Changing a nanobody against a DUF427 domain-containing protein

The target is a DUF427 domain-containing protein from Nonomuraea terrae: MKAVAGETVVAEAANEAVVMMEGNVYFPPDSVVAGVLRDSATPYTCPWKGRAQYHDVLVGETVLNDGAWSYPDVNKSAAARVGRDFSGYVAFDGRQVRIEV

The starting nanobody, numbered like the target straight along its chain, is: QVQLQESGGGLVQAGGSLRLSCAASGRTLSDSNVAWFRQTPGKEREFVAAIMGSDDTTLYADSVKGRLTISRGNAKNTVSLQMNVLKPDDTAVYYCAAKDTSSKGFTTYWGQGTQVTVSS

Predicted starting complex, target first:
Amino acid sequence: MKAVAGETVVAEAANEAVVMMEGNVYFPPDSVVAGVLRDSATPYTCPWKGRAQYHDVLVGETVLNDGAWSYPDVNKSAAARVGRDFSGYVAFDGRQVRIEV
Amino acid sequence: QVQLQESGGGLVQAGGSLRLSCAASGRTLSDSNVAWFRQTPGKEREFVAAIMGSDDTTLYADSVKGRLTISRGNAKNTVSLQMNVLKPDDTAVYYCAAKDTSSKGFTTYWGQGTQVTVSS
């Protein structure tokens, strides 16, 4: 699977390495290209996954505001529910970033 | 504390080759995600190539596929960009970027850049 912003691949992982939740593909943090994410101050806490960290996606001089998010410290109950700890995995906003299989 | 240094830029004739290198001060780049970007004056910084720390998977922009090769050095303490069949359109400042491997967040370290100039 690839995450593509414009013409730029920003993440790539094997299909078995990603986690699928609530219609979003979560990429392992080590599958994200260096230099394409910047932390955002946008606050959000998911009731079951925990505190989210939003990221801007940087493509050249273009900034996709809140184009991605992750959960730095996934709640233990959420990890148990999913069957794996997805802390730090990155999902992309499908309106701004396209997923290619 | 991590500082990146690019080297290997210069002037070359079209069709020629250059090898750029990226090294980190005070640590190796083994297991780091590393990417090369380039920028011409008045234009956006453009992705060129990446090498992933987990398995050395390589990614290339379409404009450079088949001509540029990203790789790690034998000791995995440097990342190189071999540039072949260079064209005037490849003229730019080339920057390396590395992701901090110490876990959370996406802190990126950038080098100062090295100039590549391709004459016709």
């Amino acid at each position: 699977m690839k995450a593509v912003a414009g013409e730029t691949v920003v993440a790539e992982a094997a299909n078995e390495a990603v986690v699928m939740m609530e219609g979003n593909v979560y990429f392992p943090p080590d599958s994200v290209v260096a230099g394409v994410l910047r932390d955002s101050a946008t606050p959000y806490t998911c009731p079951w996954k925990g505190r989210a960290q939003y990221h801007d996606v940087l493509v050249g001089e273009t900034v996709l505001n809140d184009g991605a998010w992750s959960y730095p410290d996934v709640n233990k109950s959420a990890a148990a529910r999913v069957g794996r700890d997805f802390s730090g995995y990155v999902a992309f906003d499908g309106r701004q970033v396209r997923i290619e299989v | 504390q991590v500082q990146l240094q690019e080297s290997g830029g210069g002037l070359v004739q079209a069709g020629g080759s250059l090898r750029l290198s990226c090294a980190a001060s005070g640590r190796t780049l083994s297991d780091s995600n590393v990417a090369w970007f380039r920028q011409t004056p008045g234009k956006e910084r453009e992705f060129v190539a990446a090498i992933m720390g987990s398995d050395d998977t390589t990614l290339y922009a379409d404009s450079v596929k088949g001509r540029l090769t990203i790789s790690r050095g034998n000791a995995k303490n440097t990342v190189s960009l071999q540039m072949n069949v260079l064209k005037p359109d490849d003229t730019a400042v080339y920057y390396c970027a590395a992701k901090d491997t110490s876990s959370k967040g996406f802190t990126t370290y950038w080098g100062q850049g090295t100039q590549v100039t391709v004459s016709s």

All structures and binding outcomes here are computed predictions, not measurements.

The first trial makes two swaps, A35V in CDR1 and S54G in CDR2, in the starting design, which is the reference until a variant surpasses it. Binder A35 rests against target A34, and S54 grazes target D30. With both swaps in the binder, predicted affinity falls sharply. The variant has no reliable pose. Valine may crowd target A34, or glycine may loosen the loop, but the effects cannot be separated.

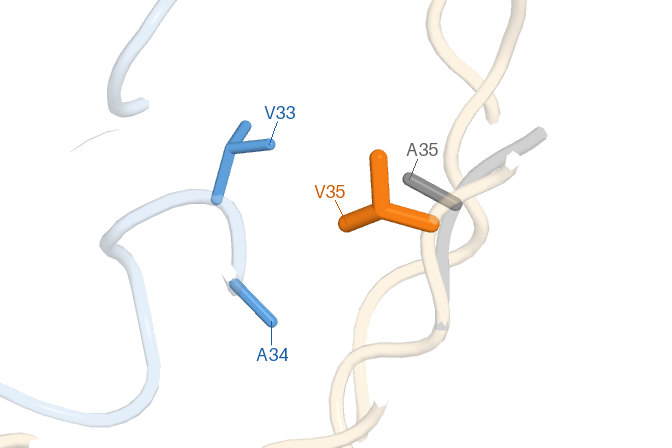
A35V near target V33 and A34, with the old side chain gray, the new one orange and target residues blue. Here and below, any dashes link polar atoms that lie close in one sampled model; the discussion ignores those that don't recur across predictions.

Trial 2 combines S54L with K99T in CDR3. Binder S54 lies at the edge of target D30, while K99 brushes target P29 and A34. The pair leaves the modelled hold looser than the reference's. No dependable pose emerges. Leucine offers an aspartate no polar partner, though the threonine could equally be responsible.

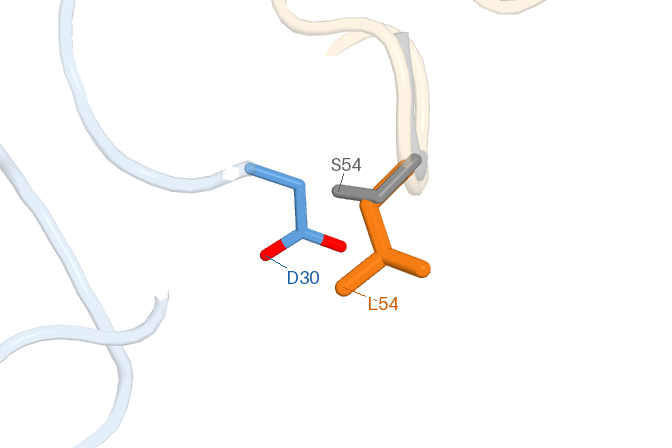
S54L beside target D30, with the variant overlaid on the earlier pose.

Trial 3 tests N33M alone. This CDR1 asparagine hydrogen-bonds to the backbone of target D30 and V32. Predicted binding is worse than that of the reference, and the pose becomes uncertain. Methionine cannot reproduce an amide's hydrogen bonds, so it probably leaves those backbone groups without a partner.

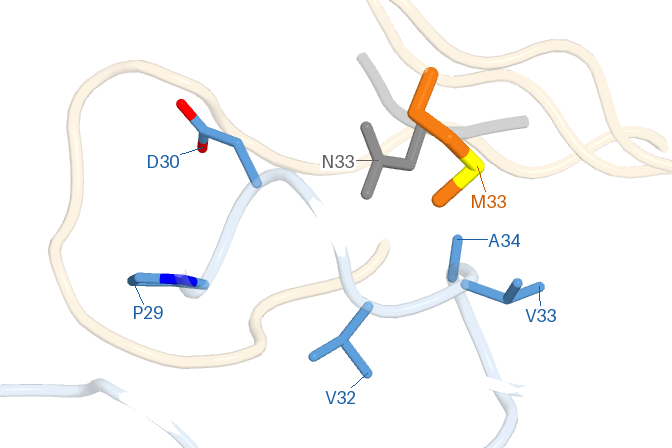
N33M beside the target stretch from P29 to A34.

Trial 4 brings together N33I, S54Y and K104L. Binder N33 bonds to the target backbone, S54 skims target D30, and K104 in CDR3 forms a salt bridge with target D73. With these swaps, computed affinity drops steeply. There is no trustworthy pose. Losing the amide again is a plausible cause, perhaps compounded by the other swaps.

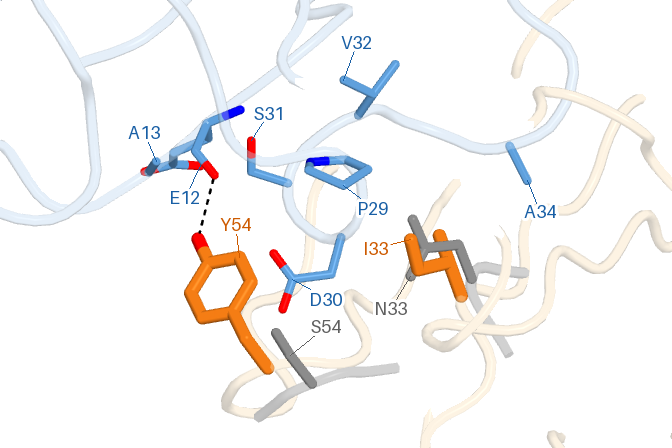
N33I and S54Y near target E12, D30, S31 and V32.

Trial 5 pairs K104Y with F106V, both in CDR3. Binder K104 pairs with target D73, and F106 nestles among target P29, V32, L37, H55 and V90. The swaps leave the predicted grip far looser. The binder cannot be placed with confidence. Valine may be too short for this largely hydrophobic patch, but the lysine's charge disappears at the same time.

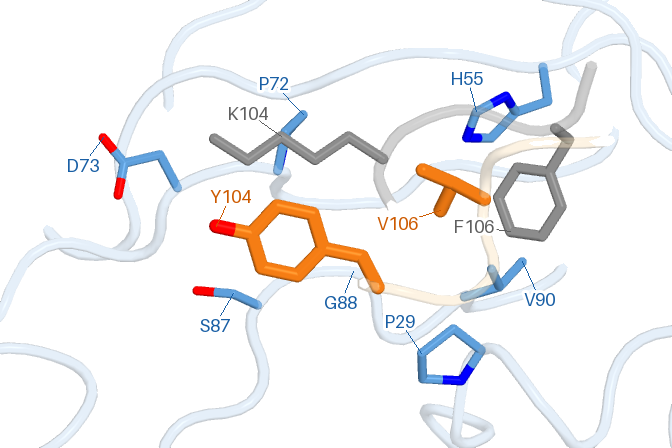
F106V and K104Y near target P29, H55, D73 and V90.

Trial 6 makes F106L alone, replacing the ring that spans target P29, V32, L37, H55 and V90. Predicted binding is better than that of the reference. Leucine keeps target P29 and V90, while framework E44 shifts from target E61 to V63. The contacts do not explain the gain, though a flexible aliphatic side chain may fit more comfortably than a rigid ring. This variant becomes the reference.

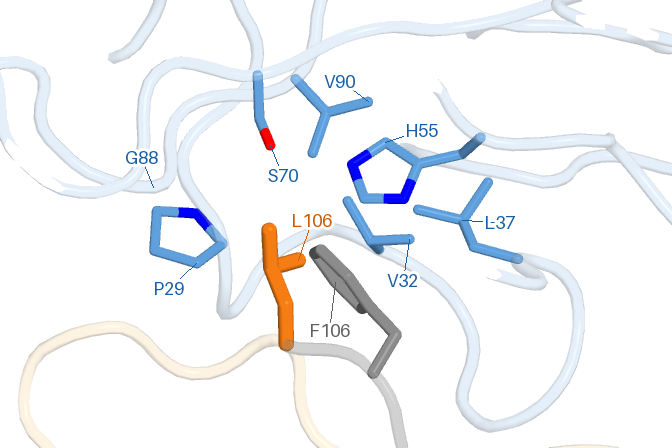
F106L among target P29, V32, L37, H55 and V90.

Trial 7 introduces S54R and, in CDR3, T108S. In the reference, S54 has no consistent target contact and T108 only brushes target G35. When both go into the binder, predicted affinity rises greatly. R54 forms a salt bridge with target D30, and S108 hydrogen-bonds to the backbone of target G35. Binder E44, K99 and T101 also gain contacts with target E61, A34 and D30, respectively. Both new polar links plausibly help, and both swaps carry forward.

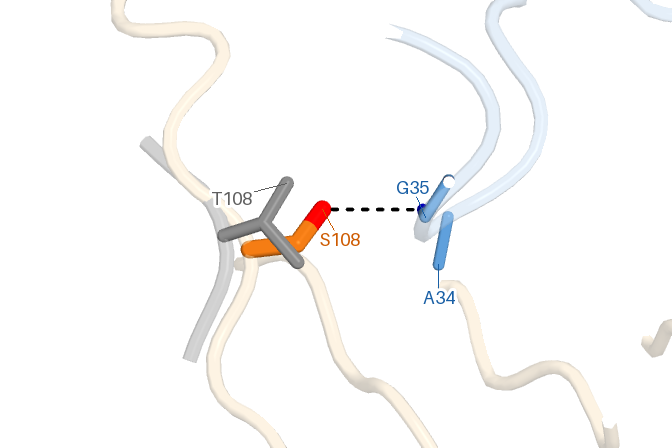
T108S beside target A34 and G35.

Trial 8 puts two arginines into CDR3, A98R and L106R. Binder A98 grazes target A34, and L106 sits against target P29 and V90. The pair leaves the computed hold much looser. R98 still only grazes target A34, while R106 trades the hydrophobic contacts for glancing ones with target D39, Q53 and P72. A charged side chain probably suits the leucine's site poorly, although R98 may share the blame.

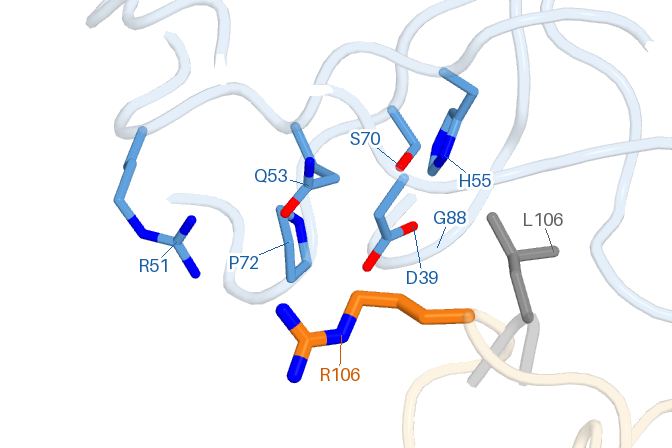
L106R near target D39, Q53, H55 and P72.

Trial 9 changes adjacent CDR2 residues with M52L and G53A. Binder M52 lies along target S31, V32 and V33, and G53 has no lasting target contact. Modelled binding is better than the reference's. L52 retains target S31 and V33, and the backbone of A53 hydrogen-bonds to that of target D30. Binder N33 moves its backbone bond from target D30 to P29, and L106 loses target P29. Alanine may steady the loop in a useful shape, though neither swap is tested alone. The pair joins the reference.

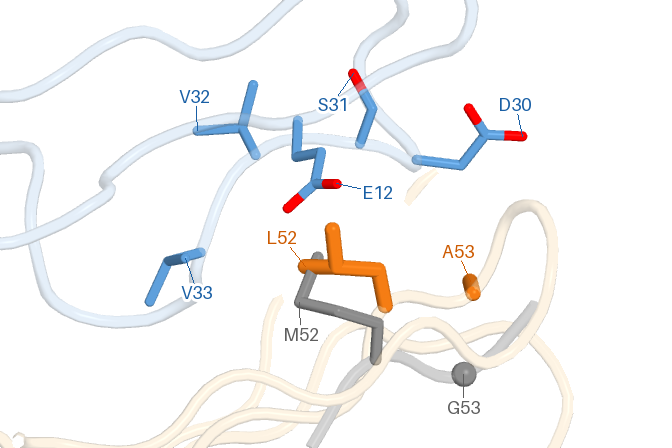
M52L and G53A beside target D30, S31, V32 and V33.

Trial 10 makes A35W and K99W at two binder positions that both touch target A34. With the tryptophans in place, predicted affinity falls sharply. No credible pose is found. Two bulky rings probably cannot fit where the binder already approaches the target closely.

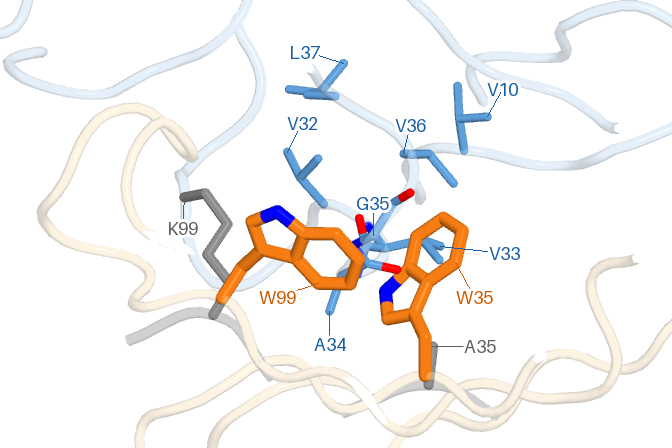
A35W and K99W near target V33, A34 and G35, with the variant overlaid on the earlier pose.

Trial 11 combines V34I in CDR1 with K104V. Binder V34 lightly touches target A34, and K104 by now only skims target P72. The swaps leave the predicted hold looser. I34 remains marginal, while V104 settles against target P72. The contacts do not account for the loss, a reminder that added hydrophobic contact need not help.

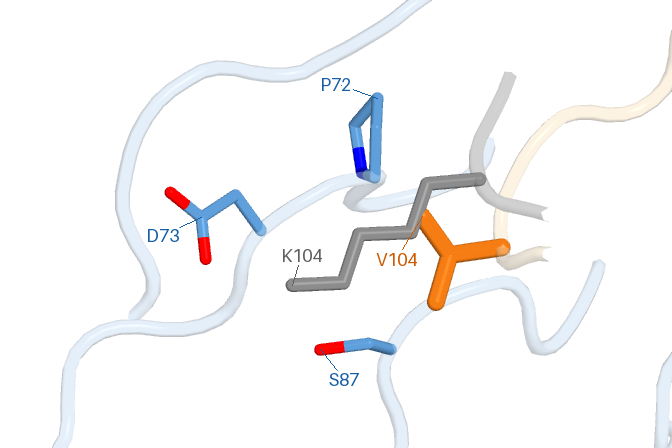
K104V near target P72, D73 and S87.

Trial 12 tests A35G with R54Y. Binder A35 touches target A34. R54 lies against target A17, P28 and D30, holding D30 through both a salt bridge and a backbone hydrogen bond. Computed binding is far worse than that of the reference. Y54 keeps the backbone bond, touches target A13, A17, D30 and S31, and bonds to the backbone of target A14, but the salt bridge is gone. Binder G35 hardly reaches target A34, and A53 loses its bond to target D30. The missing charge and methyl group may both matter.

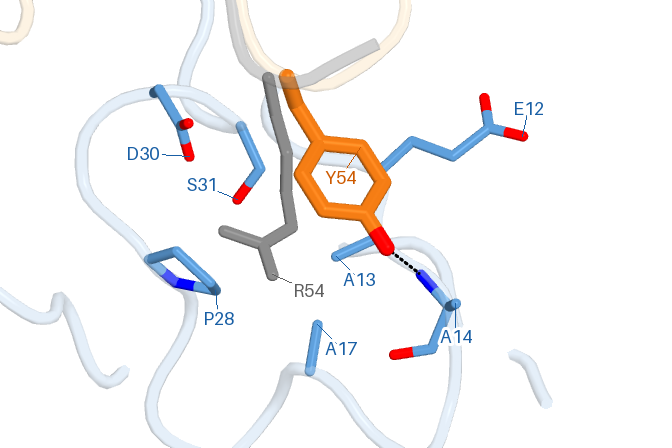
R54Y among target A13, A14, A17, D30 and S31.

Trial 13 pairs T57S in CDR2 with K104G. The old residues make only faint contact, T57 with target E12 and K104 with target P72. With these swaps, expected affinity falls. S57 has no regular partner, and G104 brushes target P29 and G88. Binder N33 returns its bond from target P29 to D30, L106 regains target P29, and L52 loses target V33. Glycine may make CDR3 too flexible, but the cause is unclear.

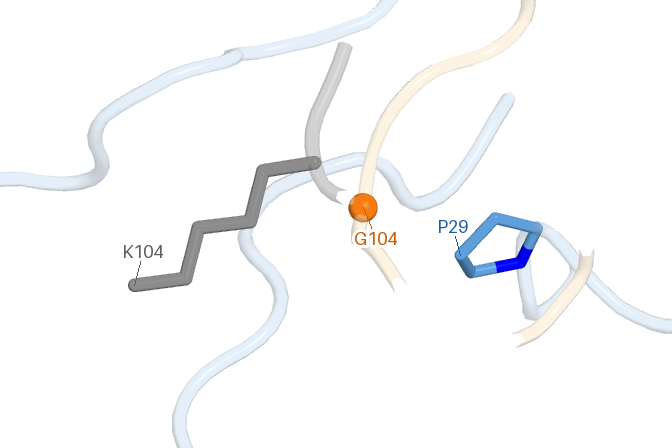
K104G near target P29, with the old binder overlaid on the new pose.

Trial 14 makes L52N and R54N. Binder L52 covers target S31 and V33, and R54 supplies the salt bridge to target D30. The two asparagines leave the modelled grip far looser, with no reliable pose. They probably sacrifice hydrophobic contact and charge pairing together.

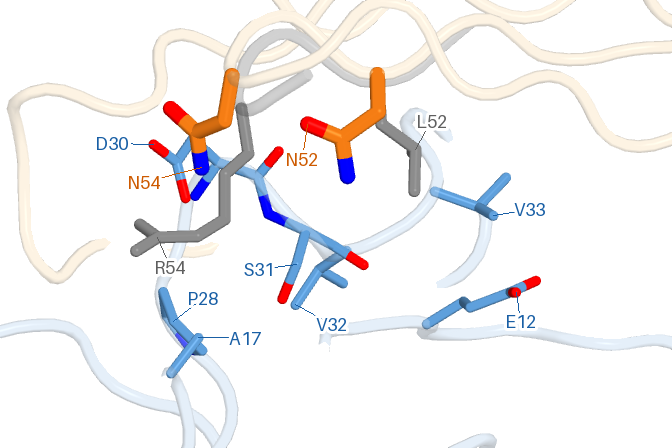
L52N and R54N near target D30, S31 and V33, with the variant overlaid on the earlier pose.

Trial 15 combines R54K and A98M. Binder R54 reaches target A17, P28 and D30, while A98 is just within reach of target A34. Predicted binding is on par with the reference, which stays unchanged. K54 touches target D30 and S31 without a salt bridge, A53 loses its backbone bond, and M98 remains peripheral. A positive charge near the aspartate may be enough, although new contacts from binder S103 to target S87 and L106 to target P29 could compensate.

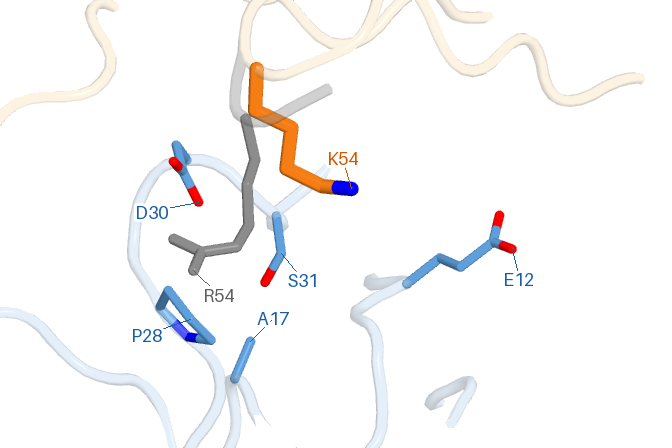
R54K near target A17, P28, D30 and S31.

Trial 16 makes R54S alone, restoring the starting residue in place of the arginine that meets target A17, P28 and D30. With serine back, predicted affinity falls. S54 still touches target D30 and keeps the backbone bond, but loses the salt bridge and the reach to target A17 and P28. This isolated swap suggests that the long, charged side chain itself contributes.

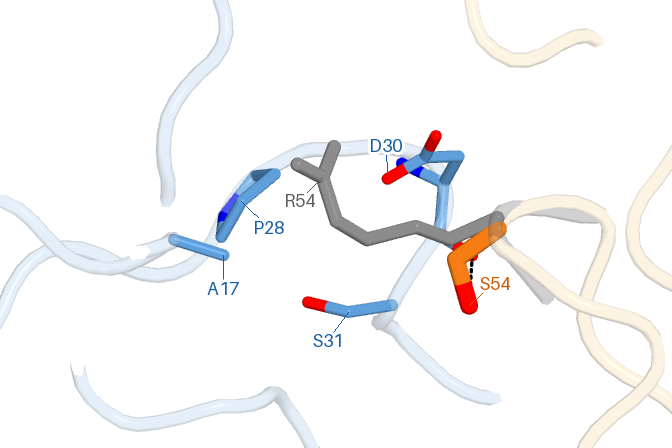
R54S near target A17, P28, D30 and S31.

Trial 17 tests S103T, at a CDR3 position with no persistent target contact. The swap leaves the computed hold about as it was. Threonine finds no steady partner either, so its extra methyl probably has little to act on. The reference keeps serine.

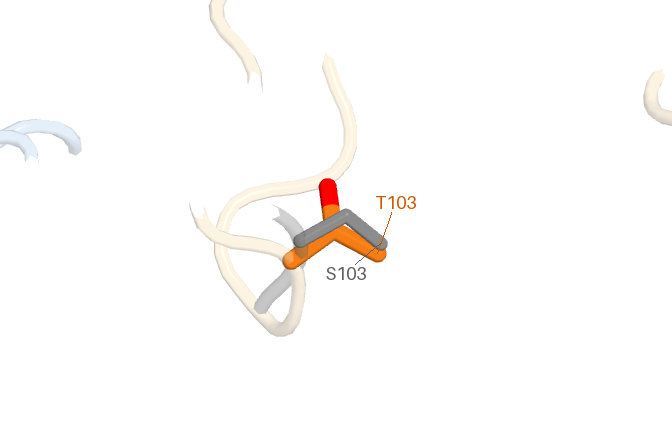
S103T, with no target residue close enough to be drawn.

Trial 18 combines D31N in CDR1 with K99A and K104S. Binder D31 has no stable target contact, K99 rests against target A34, and K104 grazes target P72. Predicted binding is better than that of the reference. A99 keeps the contact with target A34, N31 and S104 have no steady partners, and L106 regains target P29. Trimming the lysines may let CDR3 settle, and removing an acid may ease repulsion from the acidic target, but no swap can be credited separately. All three carry forward.

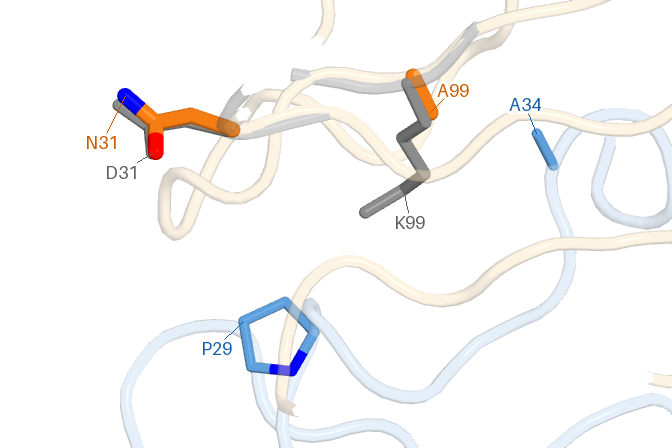
K99A and D31N, shown with target P29 and A34.

Trial 19 makes A97L and T107D in CDR3. Binder A97 sits against target A34, and T107 skims target D39. When both enter the binder, predicted affinity drops steeply, and the pose is unresolved. Leucine may crowd target A34, while aspartate brings a like charge toward target D39.

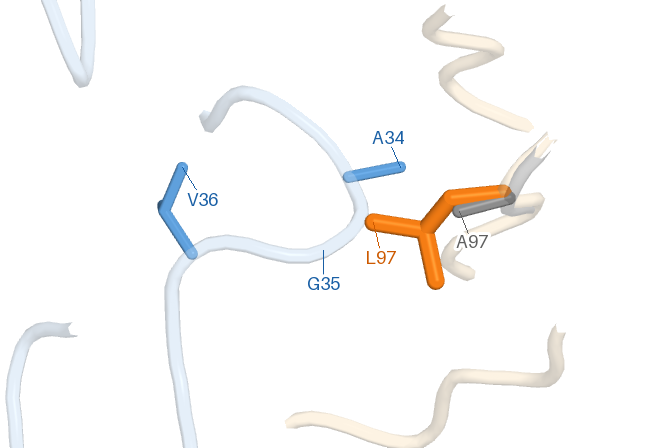
A97L near target A34, G35 and V36, with the variant overlaid on the earlier pose.

The best design overall comes from trial 18 and carries D31N, M52L, G53A, S54R, K99A, K104S, F106L and T108S. It has a confidently modelled interface and is predicted to bind far better than the start. Its sequence is: QVQLQESGGGLVQAGGSLRLSCAASGRTLSNSNVAWFRQTPGKEREFVAAILARDDTTLYADSVKGRLTISRGNAKNTVSLQMNVLKPDDTAVYYCAAADTSSSGLTSYWGQGTQVTVSS

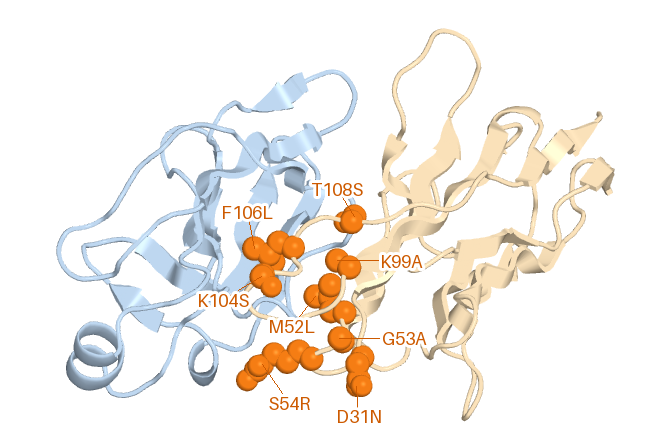
The final complex, with the target pale blue, the binder pale orange and side chains that differ from the start as orange spheres.

The predictions favor a binder that follows the target loop from P28 to G35. Its backbone wants polar partners: the amide of binder N33 for target P29 and V32, the main chain of binder A53 and R54 for target D30, and serine at binder 108 for target G35. The side chain of target D30 favors a long, positive residue at binder 54, with arginine supplying a salt bridge and lysine apparently tolerated.

Leucine suits binder 106, against target P29, H55 and V90, and binder 52, against target S31 and V33. Target A34 is comfortably enclosed by alanines at binder 35, 97 and 99. Binder F47 and L59 add hydrophobic contact with target T8 and V9, though neither is varied here, and the initial salt bridge from binder 104 appears dispensable.

The predictions argue against a hydrophobic replacement for binder N33 or a return to serine at 54. More tentatively, since these swaps come in combinations, they discourage added bulk at binder 35, 97 and 99, glycine at 35, a polar residue at 52, valine or arginine at 106, and an acid at 107 facing target D39.